A tyrosine in one of the target's β-strands is the landmark of this site, with a valine and an isoleucine on either side of it and a methionine, leucine and valine on another strand close by. The target is a DUF4280 domain-containing protein from Paenibacillus sp. KS1, possibly just one domain of it, and the binder is an 87-residue minibinder. All structures and binding effects here are model predictions, so experiments might show something different.

Target sequence: MQPYVVAGATIKCNCGSSTSRLKVEKSHGVYIRGKVQLNVNDYKPNANIESFGLCSSRANPDVQRAGGPVRCNPNVATSWIYGKKDMLVGKQPALLNISQNSCMYQGTIRIVDNGQLS

Starting binder: SREARERAAERFMELIMKMAQGQEYDDEELDELAAALGGDTAEFKALKQRLKAEPGGEITIEQDEDGTILFKDKDGVSLRVEQFKAQ

Here is the predicted structure of the unmutated complex.
């Protein structure tokens, strides 16, 4: 099946204590297995990217201040890279299982399950 | 072959998504793939007409474990094709 990513996909930050989920408030008009197909513009904290539990990144000032992991508040400012540029969903490249993002605290965010079969 | 049918179904899905999203697509390729994947001609024409008439309209795609893919618009106009039952 195509590597398209839908709402409910599992994502992971390498500085996070747990995986989290992708979500969206409004459909872009494509549903796969009853779930909303995502695009690269679905990167906003809380609206799209849920917390990864605790953050252990030393680039996070709260980690430095606490001397250990603190609650993850994802700090993601840009769209996903490696979307499907020739397949627009909601006028943005479709989100793919190979798409990546990063947190401003230097966490790398990857998609570990595209959500279609969960 | 099974791999060729799977690739054809994936490409067909992309073309349907492009049509529903109002994006440019190869119309002749779409027609050829619909036929190759066993799509009913009347159902395909009905869905195609609906999606072309309302670019940016909703499309729902369901994939069954038996190799069937169902495409459906917001009003239930639908097309069924076979991905995994290559013969």
């Amino acid at each position: 099946m195509q590597p398209y990513v839908v709402a409910g996909a599992t994502i992971k930050c390498n500085c996070g204590s747990s995986t989290s989920r992708l979500k969206v408030e409004k459909s872009h008009g494509v549903y796969i297995r009853g779930k909303v197909q995502l695009n690269v513009n679905d990167y906003k904290p809380n609206a799209n990217i849920e917390s990864f539990g605790l953050c252990s990144s030393r680039a996070n000032p709260d980690v430095q201040r606490a001397g250990g992991p603190v609650r993850c508040n994802p700090n993601v400012a840009t769209s996903w890279i490696y979307g499907k540029k020739d397949m627009l969903v909601g006028k943005q490249p479709a989100l793919l299982n190979i798409s990546q993002n990063s947190c401003m605290y230097q966490g790398t965010i990857r998609i570990v399950d595209n959500g279609q079969l969960s | 072959s099974r791999e060729a049918r799977e690739r054809a179904a994936e490409r067909f899905m992309e073309l349907i998504m492009k049509m529903a999203q109002g994006q440019e697509y190869d119309d002749e390729e779409l027609d050829e793939l619909a036929a190759a994947l066993g799509g009913d001609t009347a159902e395909f024409k009905a869905l195609k007409q609906r999606l072309k008439a309302e670019p940016g309209g909703e499309i729902t795609i369901e994939q069954d474990e038996d190799g069937t893919i169902l495409f459906k618009d917001k009003d239930g106009v639908s097309l069924r094709v076979e991905q995994f039952k290559a013969q």

In the starting model, the binder's first strand pairs with the target backbone at Gly29, Tyr31 and Arg33. Its first helix lays Met13 and Met17 over a patch formed by the target's Tyr4, Val30, Ile32 and Met87, with polar contacts around the rim. Every substitution below is in the binder.

## Round 1

Tyrosine in place of Gln21, with methionine in place of Glu62, is predicted to be severely damaging. In the starting design, Gln21 reaches from the helix to hydrogen-bond with the backbone of the target's His28 and Gly90, while Glu62 rests against its Arg33. The variant cannot be placed reliably on the target. A rigid ring may fit poorly where a slender amide sat, but either substitution could be responsible.

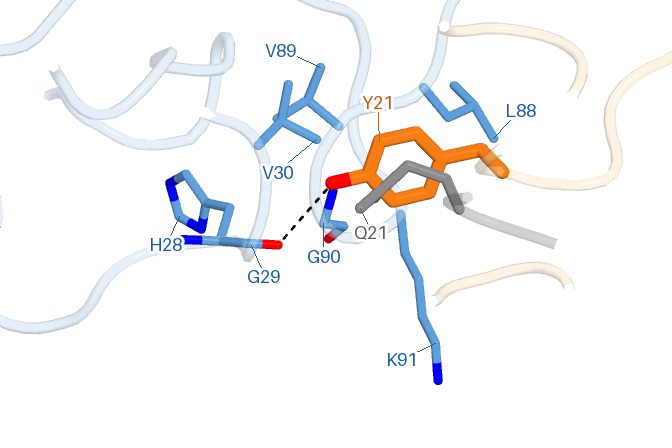
Tyrosine in place of Gln21 near the target's His28, Val30, Val89 and Gly90, with the old side chain gray, the new one orange and target residues blue. Each close-up shows one of several predicted models, with close polar atoms joined by dashes; the description keeps to bonds found in a majority of the models.

## Round 2

Phenylalanine in place of Arg11 and tryptophan in place of Gln83 are together predicted to be damaging. Neither the helix position nor the loop position holds a lasting contact with the target, before or after. The binder's Glu58 newly touches the target's Gly29, but the contacts do not explain the decline.

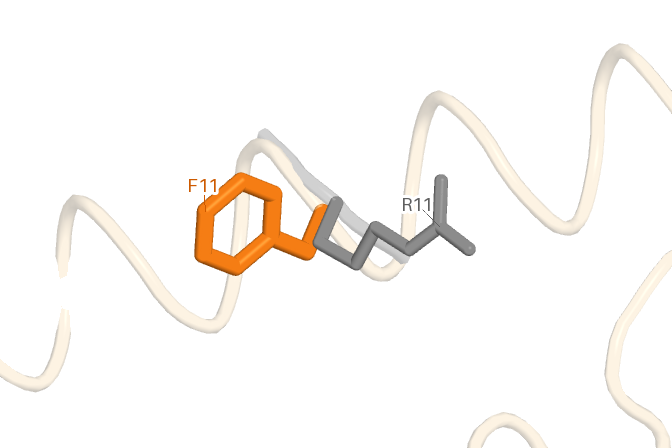
Phenylalanine in place of Arg11, with no target residue near enough to draw.

## Round 3

Lysine in place of Ile61 is predicted to be highly damaging. Ile61 pairs its backbone with the target's Tyr31 and Arg33, and with lysine no dependable binding mode emerges. Lysine has the same backbone groups, so the side chain is the likely cause: β-branched isoleucine favors a strand, and a charge may be poorly accommodated here.

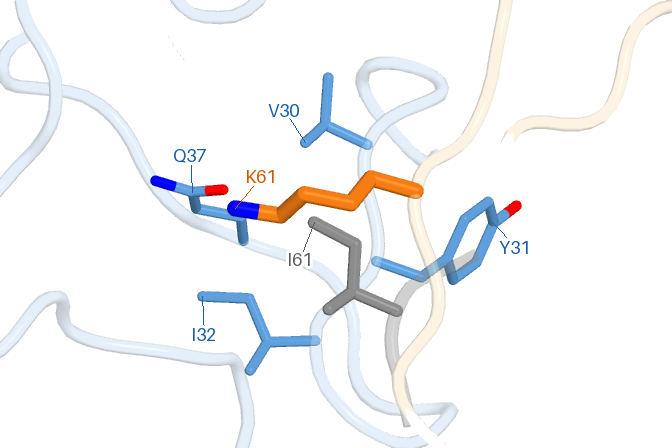
Lysine in place of Ile61, beside the target's Val30, Tyr31 and Ile32.

## Round 4

The prediction for leucine in place of Ile16, with asparagine in place of Gln21, is strongly damaging. Position 16 has no stable target contact in either form. Asn21 bonds to the backbone of the target's Leu88, giving up glutamine's bonds to His28 and Gly90 and its contact with Val30 and Val89. Being one carbon shorter, it probably lacks the reach, although Leu16 could also disturb the helix.

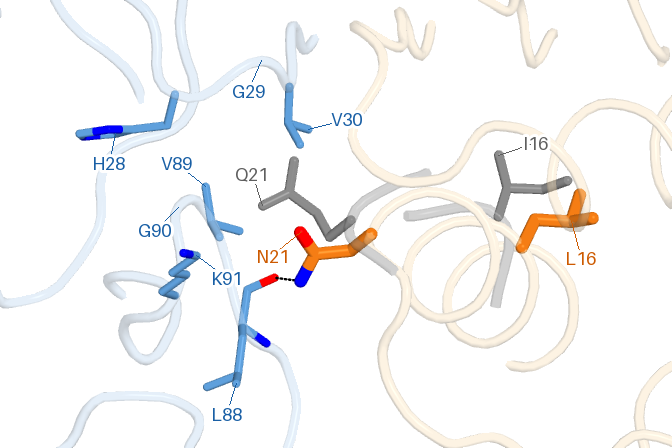
Asparagine in place of Gln21 and leucine in place of Ile16, with the target's His28, Leu88 and Gly90.

## Round 5

Glutamate in place of Ile59, combined with leucine in place of Gln63, is predicted to be very damaging. Ile59 pairs with the target's Gly29 and Tyr31 and leans on Val30, whereas Glu59 only grazes Gly29. Gln63 touched the target's Met1 and bonded to Arg33, but Leu63 adopts the backbone pairing with Tyr31 and Arg33 that belonged to Ile61.

The binder shifts, and its Met13 and Met17 leave the target's Tyr4. This suggests that the strand slips out of register, perhaps to keep a hydrophobic side chain against the target.

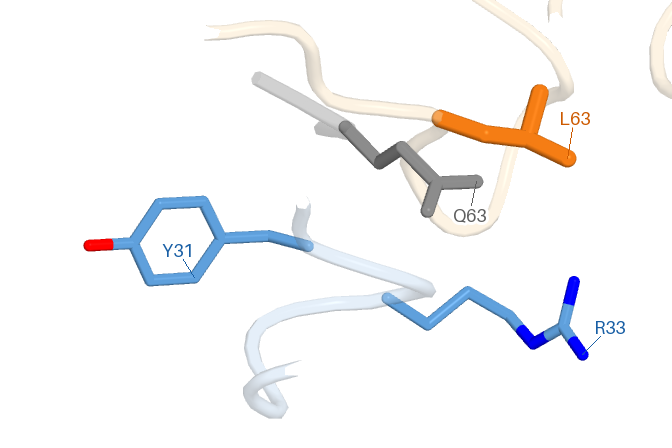
Leucine in place of Gln63 by the target's Tyr31 and Arg33, with the old binder laid onto the new pose.

## Round 6

Aspartate in place of Glu10 is predicted to be advantageous, and the variant becomes the running best. Glu10, in the helix, both touches and hydrogen-bonds to the target's Gln2, while Asp10 only touches it. The charge stays the same on a shorter side chain, and the contacts offer no clear reason for the gain.

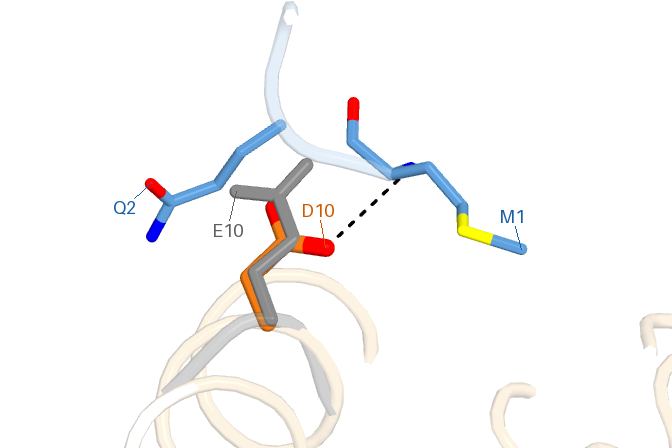
Aspartate in place of Glu10, next to the target's Met1 and Gln2.

## Round 7

Glycine in place of Glu14, alongside isoleucine in place of Lys18, is predicted to be severely damaging. In the running best, Glu14 forms a salt bridge with the target's Lys84, though it also lies near the like-charged Asp86, and Lys18 lies against Met87. The variant's position on the target is uncertain. Glycine removes the bridge and tends to weaken helices, but its effect cannot be separated from that of isoleucine.

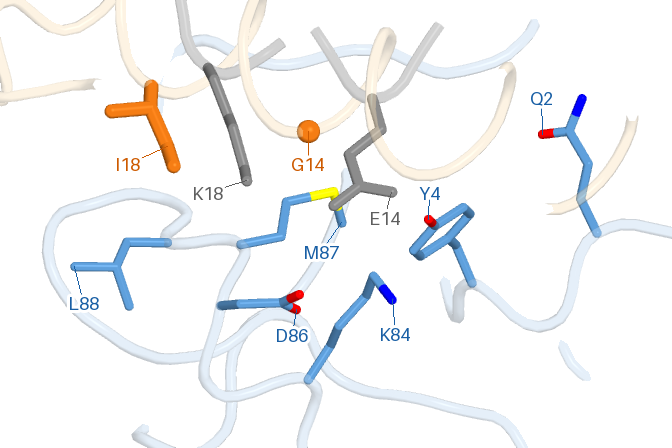
Glycine in place of Glu14 and isoleucine in place of Lys18, near the target's Lys84, Asp86 and Met87.

## Round 8

On its own, histidine in place of Lys18 is predicted to be strongly damaging. His18 keeps the contact with the target's Met87 and bonds to the Asp86 backbone. Elsewhere, though, the binder's Met17 loses Val30 and its Gln21 loses the bond to His28. Lysine's flexibility and positive charge may let the helix settle beside the acidic Asp86 in a way that a mostly neutral ring does not.

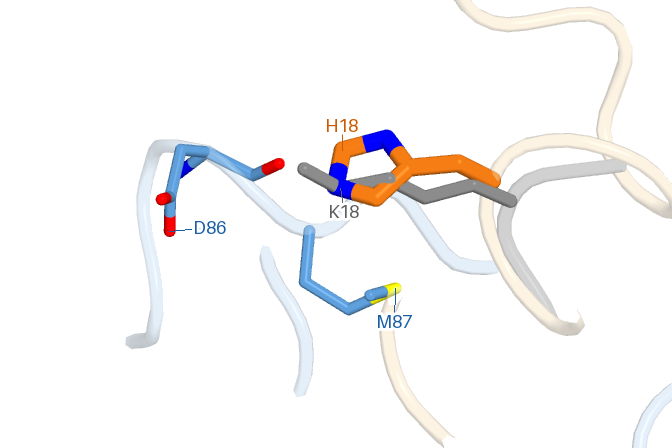
Histidine in place of Lys18, with the target's Asp86 and Met87.

## Round 9

Aspartate in place of Glu14 and serine in place of Thr60 make a pair that is predicted to be advantageous, and both join Asp10 in the running best. Asp14 preserves the salt bridge to the target's Lys84, adds hydrogen bonds to Gln2 and Tyr4, and touches Met87. The close approach to Asp86 is no longer seen.

On the strand, Ser60 just brushes the target's Tyr31, where threonine sat against it, and the binder's Glu62 gains a bond to the Gly34 backbone. A better-placed carboxylate at 14 is a plausible explanation, though neither substitution is tested alone.

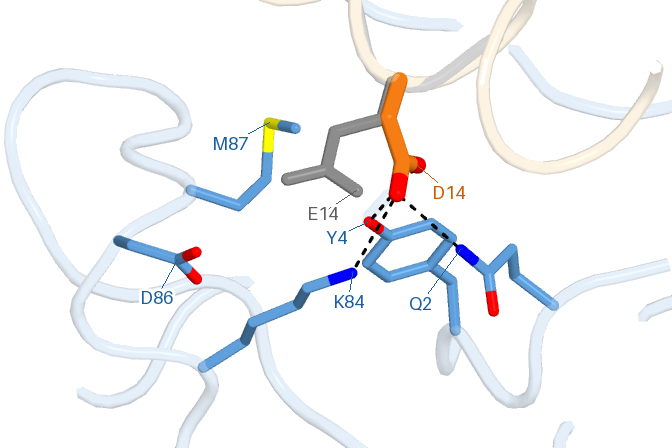
Aspartate in place of Glu14, among the target's Gln2, Tyr4, Lys84, Asp86 and Met87.

## Round 10

Lysine in place of Ile61, this time with tyrosine in place of Glu62, is predicted to be highly damaging. In the running best, these strand residues engage the target's Tyr31, Arg33 and Gly34, but the variant yields no trustworthy complex. Lysine alone had the same effect in round 3, so little can be learned about the tyrosine.

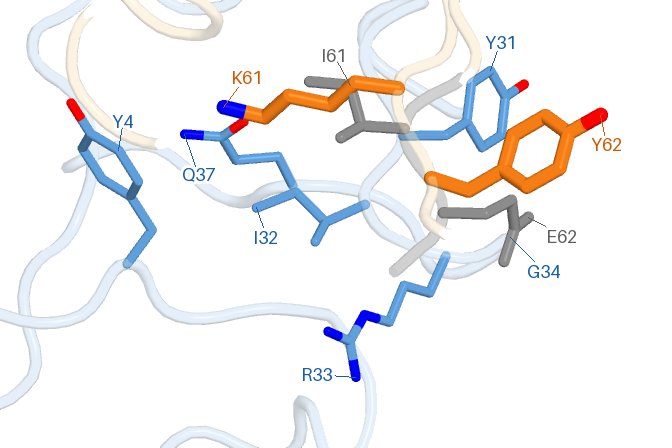
Lysine in place of Ile61 and tyrosine in place of Glu62, along the target's Tyr31, Ile32, Arg33 and Gly34.

## Round 11

A severely damaging result is predicted for glutamate in place of Gln23 with phenylalanine in place of Ile59. From its loop, Gln23 hydrogen-bonds to the backbone of the target's Asp86 and Leu88. Glu23 still touches Leu88 but loses the bonds, as expected of a carboxylate that cannot donate to backbone carbonyls.

Phe59 retains the strand pairing and the contact with the target's Val30, yet the binder's Met17 and Gln21 both lose Val30. The larger ring may crowd them out, so both substitutions are suspects.

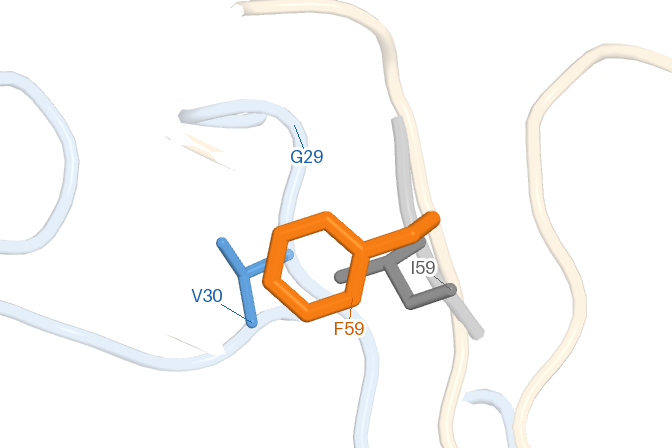
Phenylalanine in place of Ile59, by the target's Gly29 and Val30.

## Round 12

Valine in place of Lys18, together with tryptophan in place of Glu58, is predicted to be very damaging. In the running best, Lys18 bonds to the target's Asp86 backbone and touches Met87, and Glu58 sits against Tyr31 from the loop before the strand. The variant has no convincing placement. Valine cannot make lysine's side-chain bond and is a poor helix former, but the bulky tryptophan may matter too.

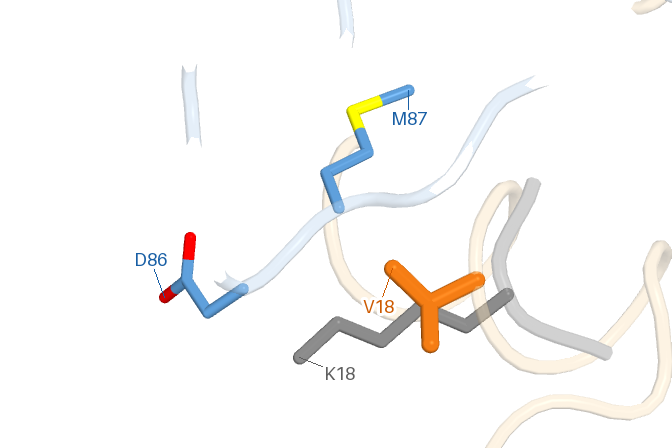
Valine in place of Lys18, near the target's Asp86 and Met87.

## Round 13

Tryptophan in place of Gln23 and valine in place of Ile61 are jointly predicted to be strongly damaging. Gln23 bonds to the target's Asp86 and Leu88, and Ile61 pairs with Tyr31 and Arg33. With both replaced, the model cannot settle on an arrangement. Losing the amide looks like the harsher change, but even the modest trim to valine cannot be cleared.

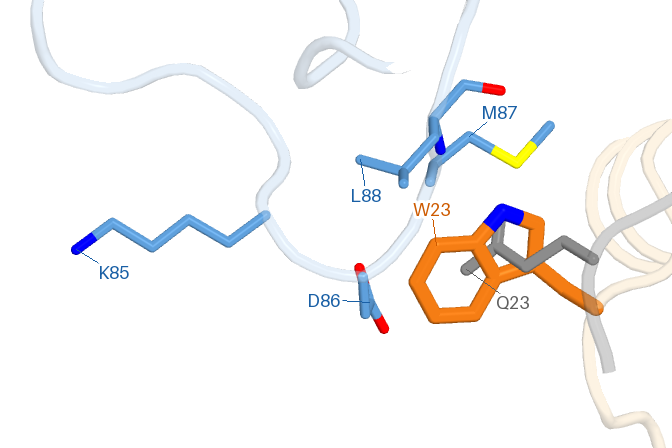
Tryptophan in place of Gln23, alongside the target's Asp86, Met87 and Leu88.

## Round 14

Leucine in place of Glu58 is predicted to be severely damaging. Glu58's only steady partner is the target's Tyr31, and the leucine variant cannot be positioned with any certainty. That contact does not account for so large an effect. This loop position may need a polar or acidic residue, which would also fit round 12.

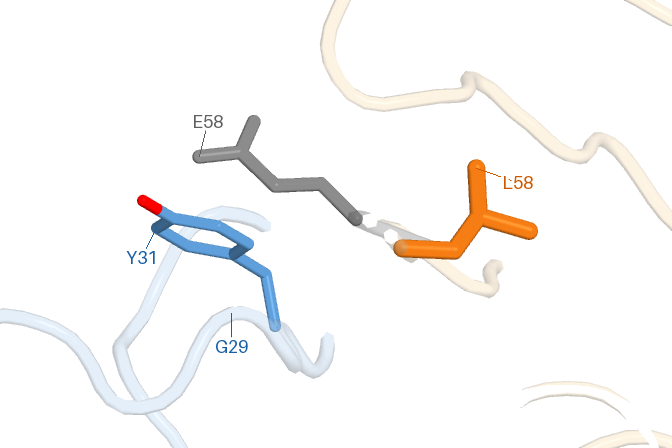
Leucine in place of Glu58, beside the target's Gly29 and Tyr31.

## Round 15

Isoleucine in place of Met17, with aspartate in place of Glu62, is predicted to be advantageous, and both are carried into the running best. Ile17 keeps methionine's contacts with the target's Val30 and Met87 but no longer reaches Tyr4. Asp62 only skims Arg33 and Gly34, and the binder's Asp10 gains a bond to the target's Met1 backbone. A compact, less flexible side chain may suit the hydrophobic patch, though the credit cannot be divided between the substitutions.

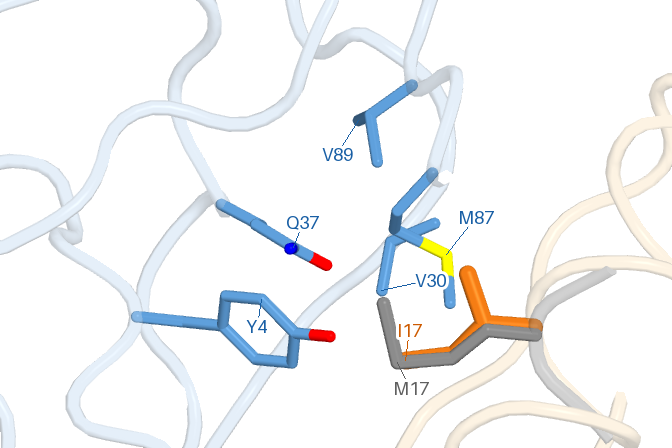
Isoleucine in place of Met17, facing the target's Tyr4, Val30 and Met87.

## Round 16

Glutamine in place of Ile59 is predicted to be damaging. The backbone pairing with the target's Gly29 and Tyr31 survives, but the contact with Val30 goes. The binder's Met13 also loses Tyr4 and Ile32, and its Gln21 loses His28. New contacts from the binder's Glu58 and Ile61 apparently do not compensate, suggesting that position 59 needs hydrophobic packing as well as backbone bonds.

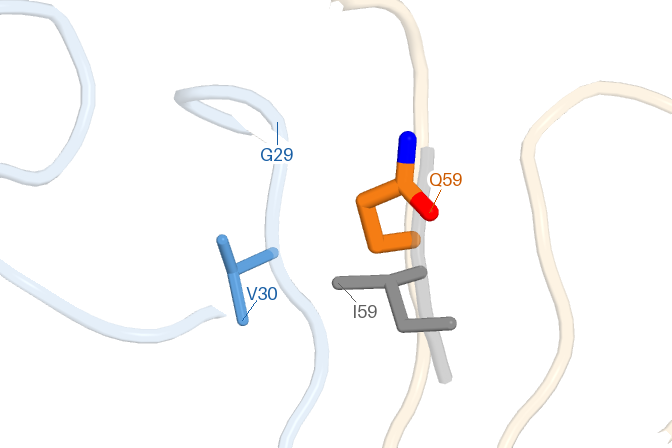
Glutamine in place of Ile59, with the target's Gly29 and Val30.

## Round 17

Leucine in place of Ile17, plus valine in place of Ile59, is predicted to be highly damaging. Leu17 touches the target's Met87 but loses Val30, while Val59 keeps isoleucine's partners. The binder's Met13 again leaves Tyr4 and Ile32, and its Gln21 loses His28, despite a new salt bridge from its Lys18 to the target's Asp86. Both substitutions preserve hydrophobicity, so exact shape seems to matter at one or both positions.

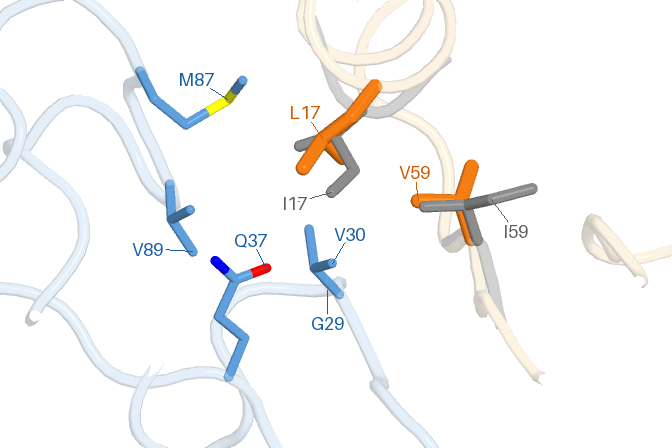
Valine in place of Ile59 and leucine in place of Ile17, around the target's Gly29, Val30 and Met87.

## What this target wants

The best design overall comes from round 15 and carries Asp10, Asp14, Ile17, Ser60 and Asp62. It is predicted to be far better than the start, with a confidently modelled interface.

Final binder: SREARERAADRFMDLIIKMAQGQEYDDEELDELAAALGGDTAEFKALKQRLKAEPGGEISIDQDEDGTILFKDKDGVSLRVEQFKAQ

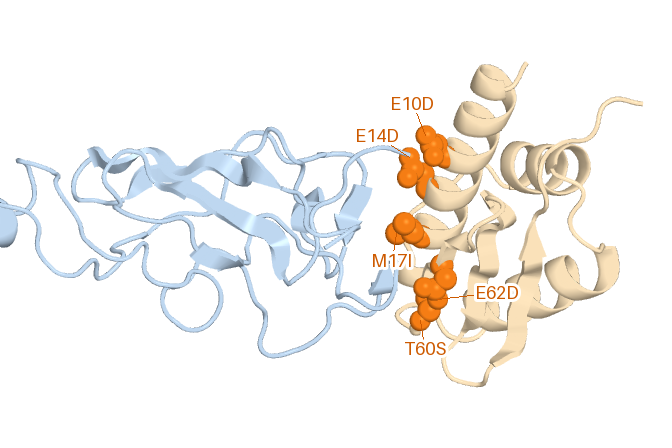
The final complex, with the target pale blue, the binder pale orange and side chains that differ from the start as orange spheres.

The predictions favor a binder strand paired with the target's Gly29, Tyr31 and Arg33, with isoleucine at 59 and 61 and glutamate retained at 58. On the helix, they favor Met13 against the target's Tyr4 and Ile32, and Ile17 against Val30 and Met87.

Around that core, the favored design uses short acids at 10 and 14, the latter meeting the target's Tyr4 and Lys84. Its Lys18, Gln21 and Gln23 supply long, flexible hydrogen-bond donors to the target's backbone. Positions 60 and 62 can accommodate smaller residues with only light contact.

The predictions argue against polar or charged residues at 59 and 61, leucine at 58 and histidine at 18. With less certainty, because those substitutions came in pairs, they also discourage replacing either glutamine, adding large aromatics or assuming that similar hydrophobic residues are interchangeable.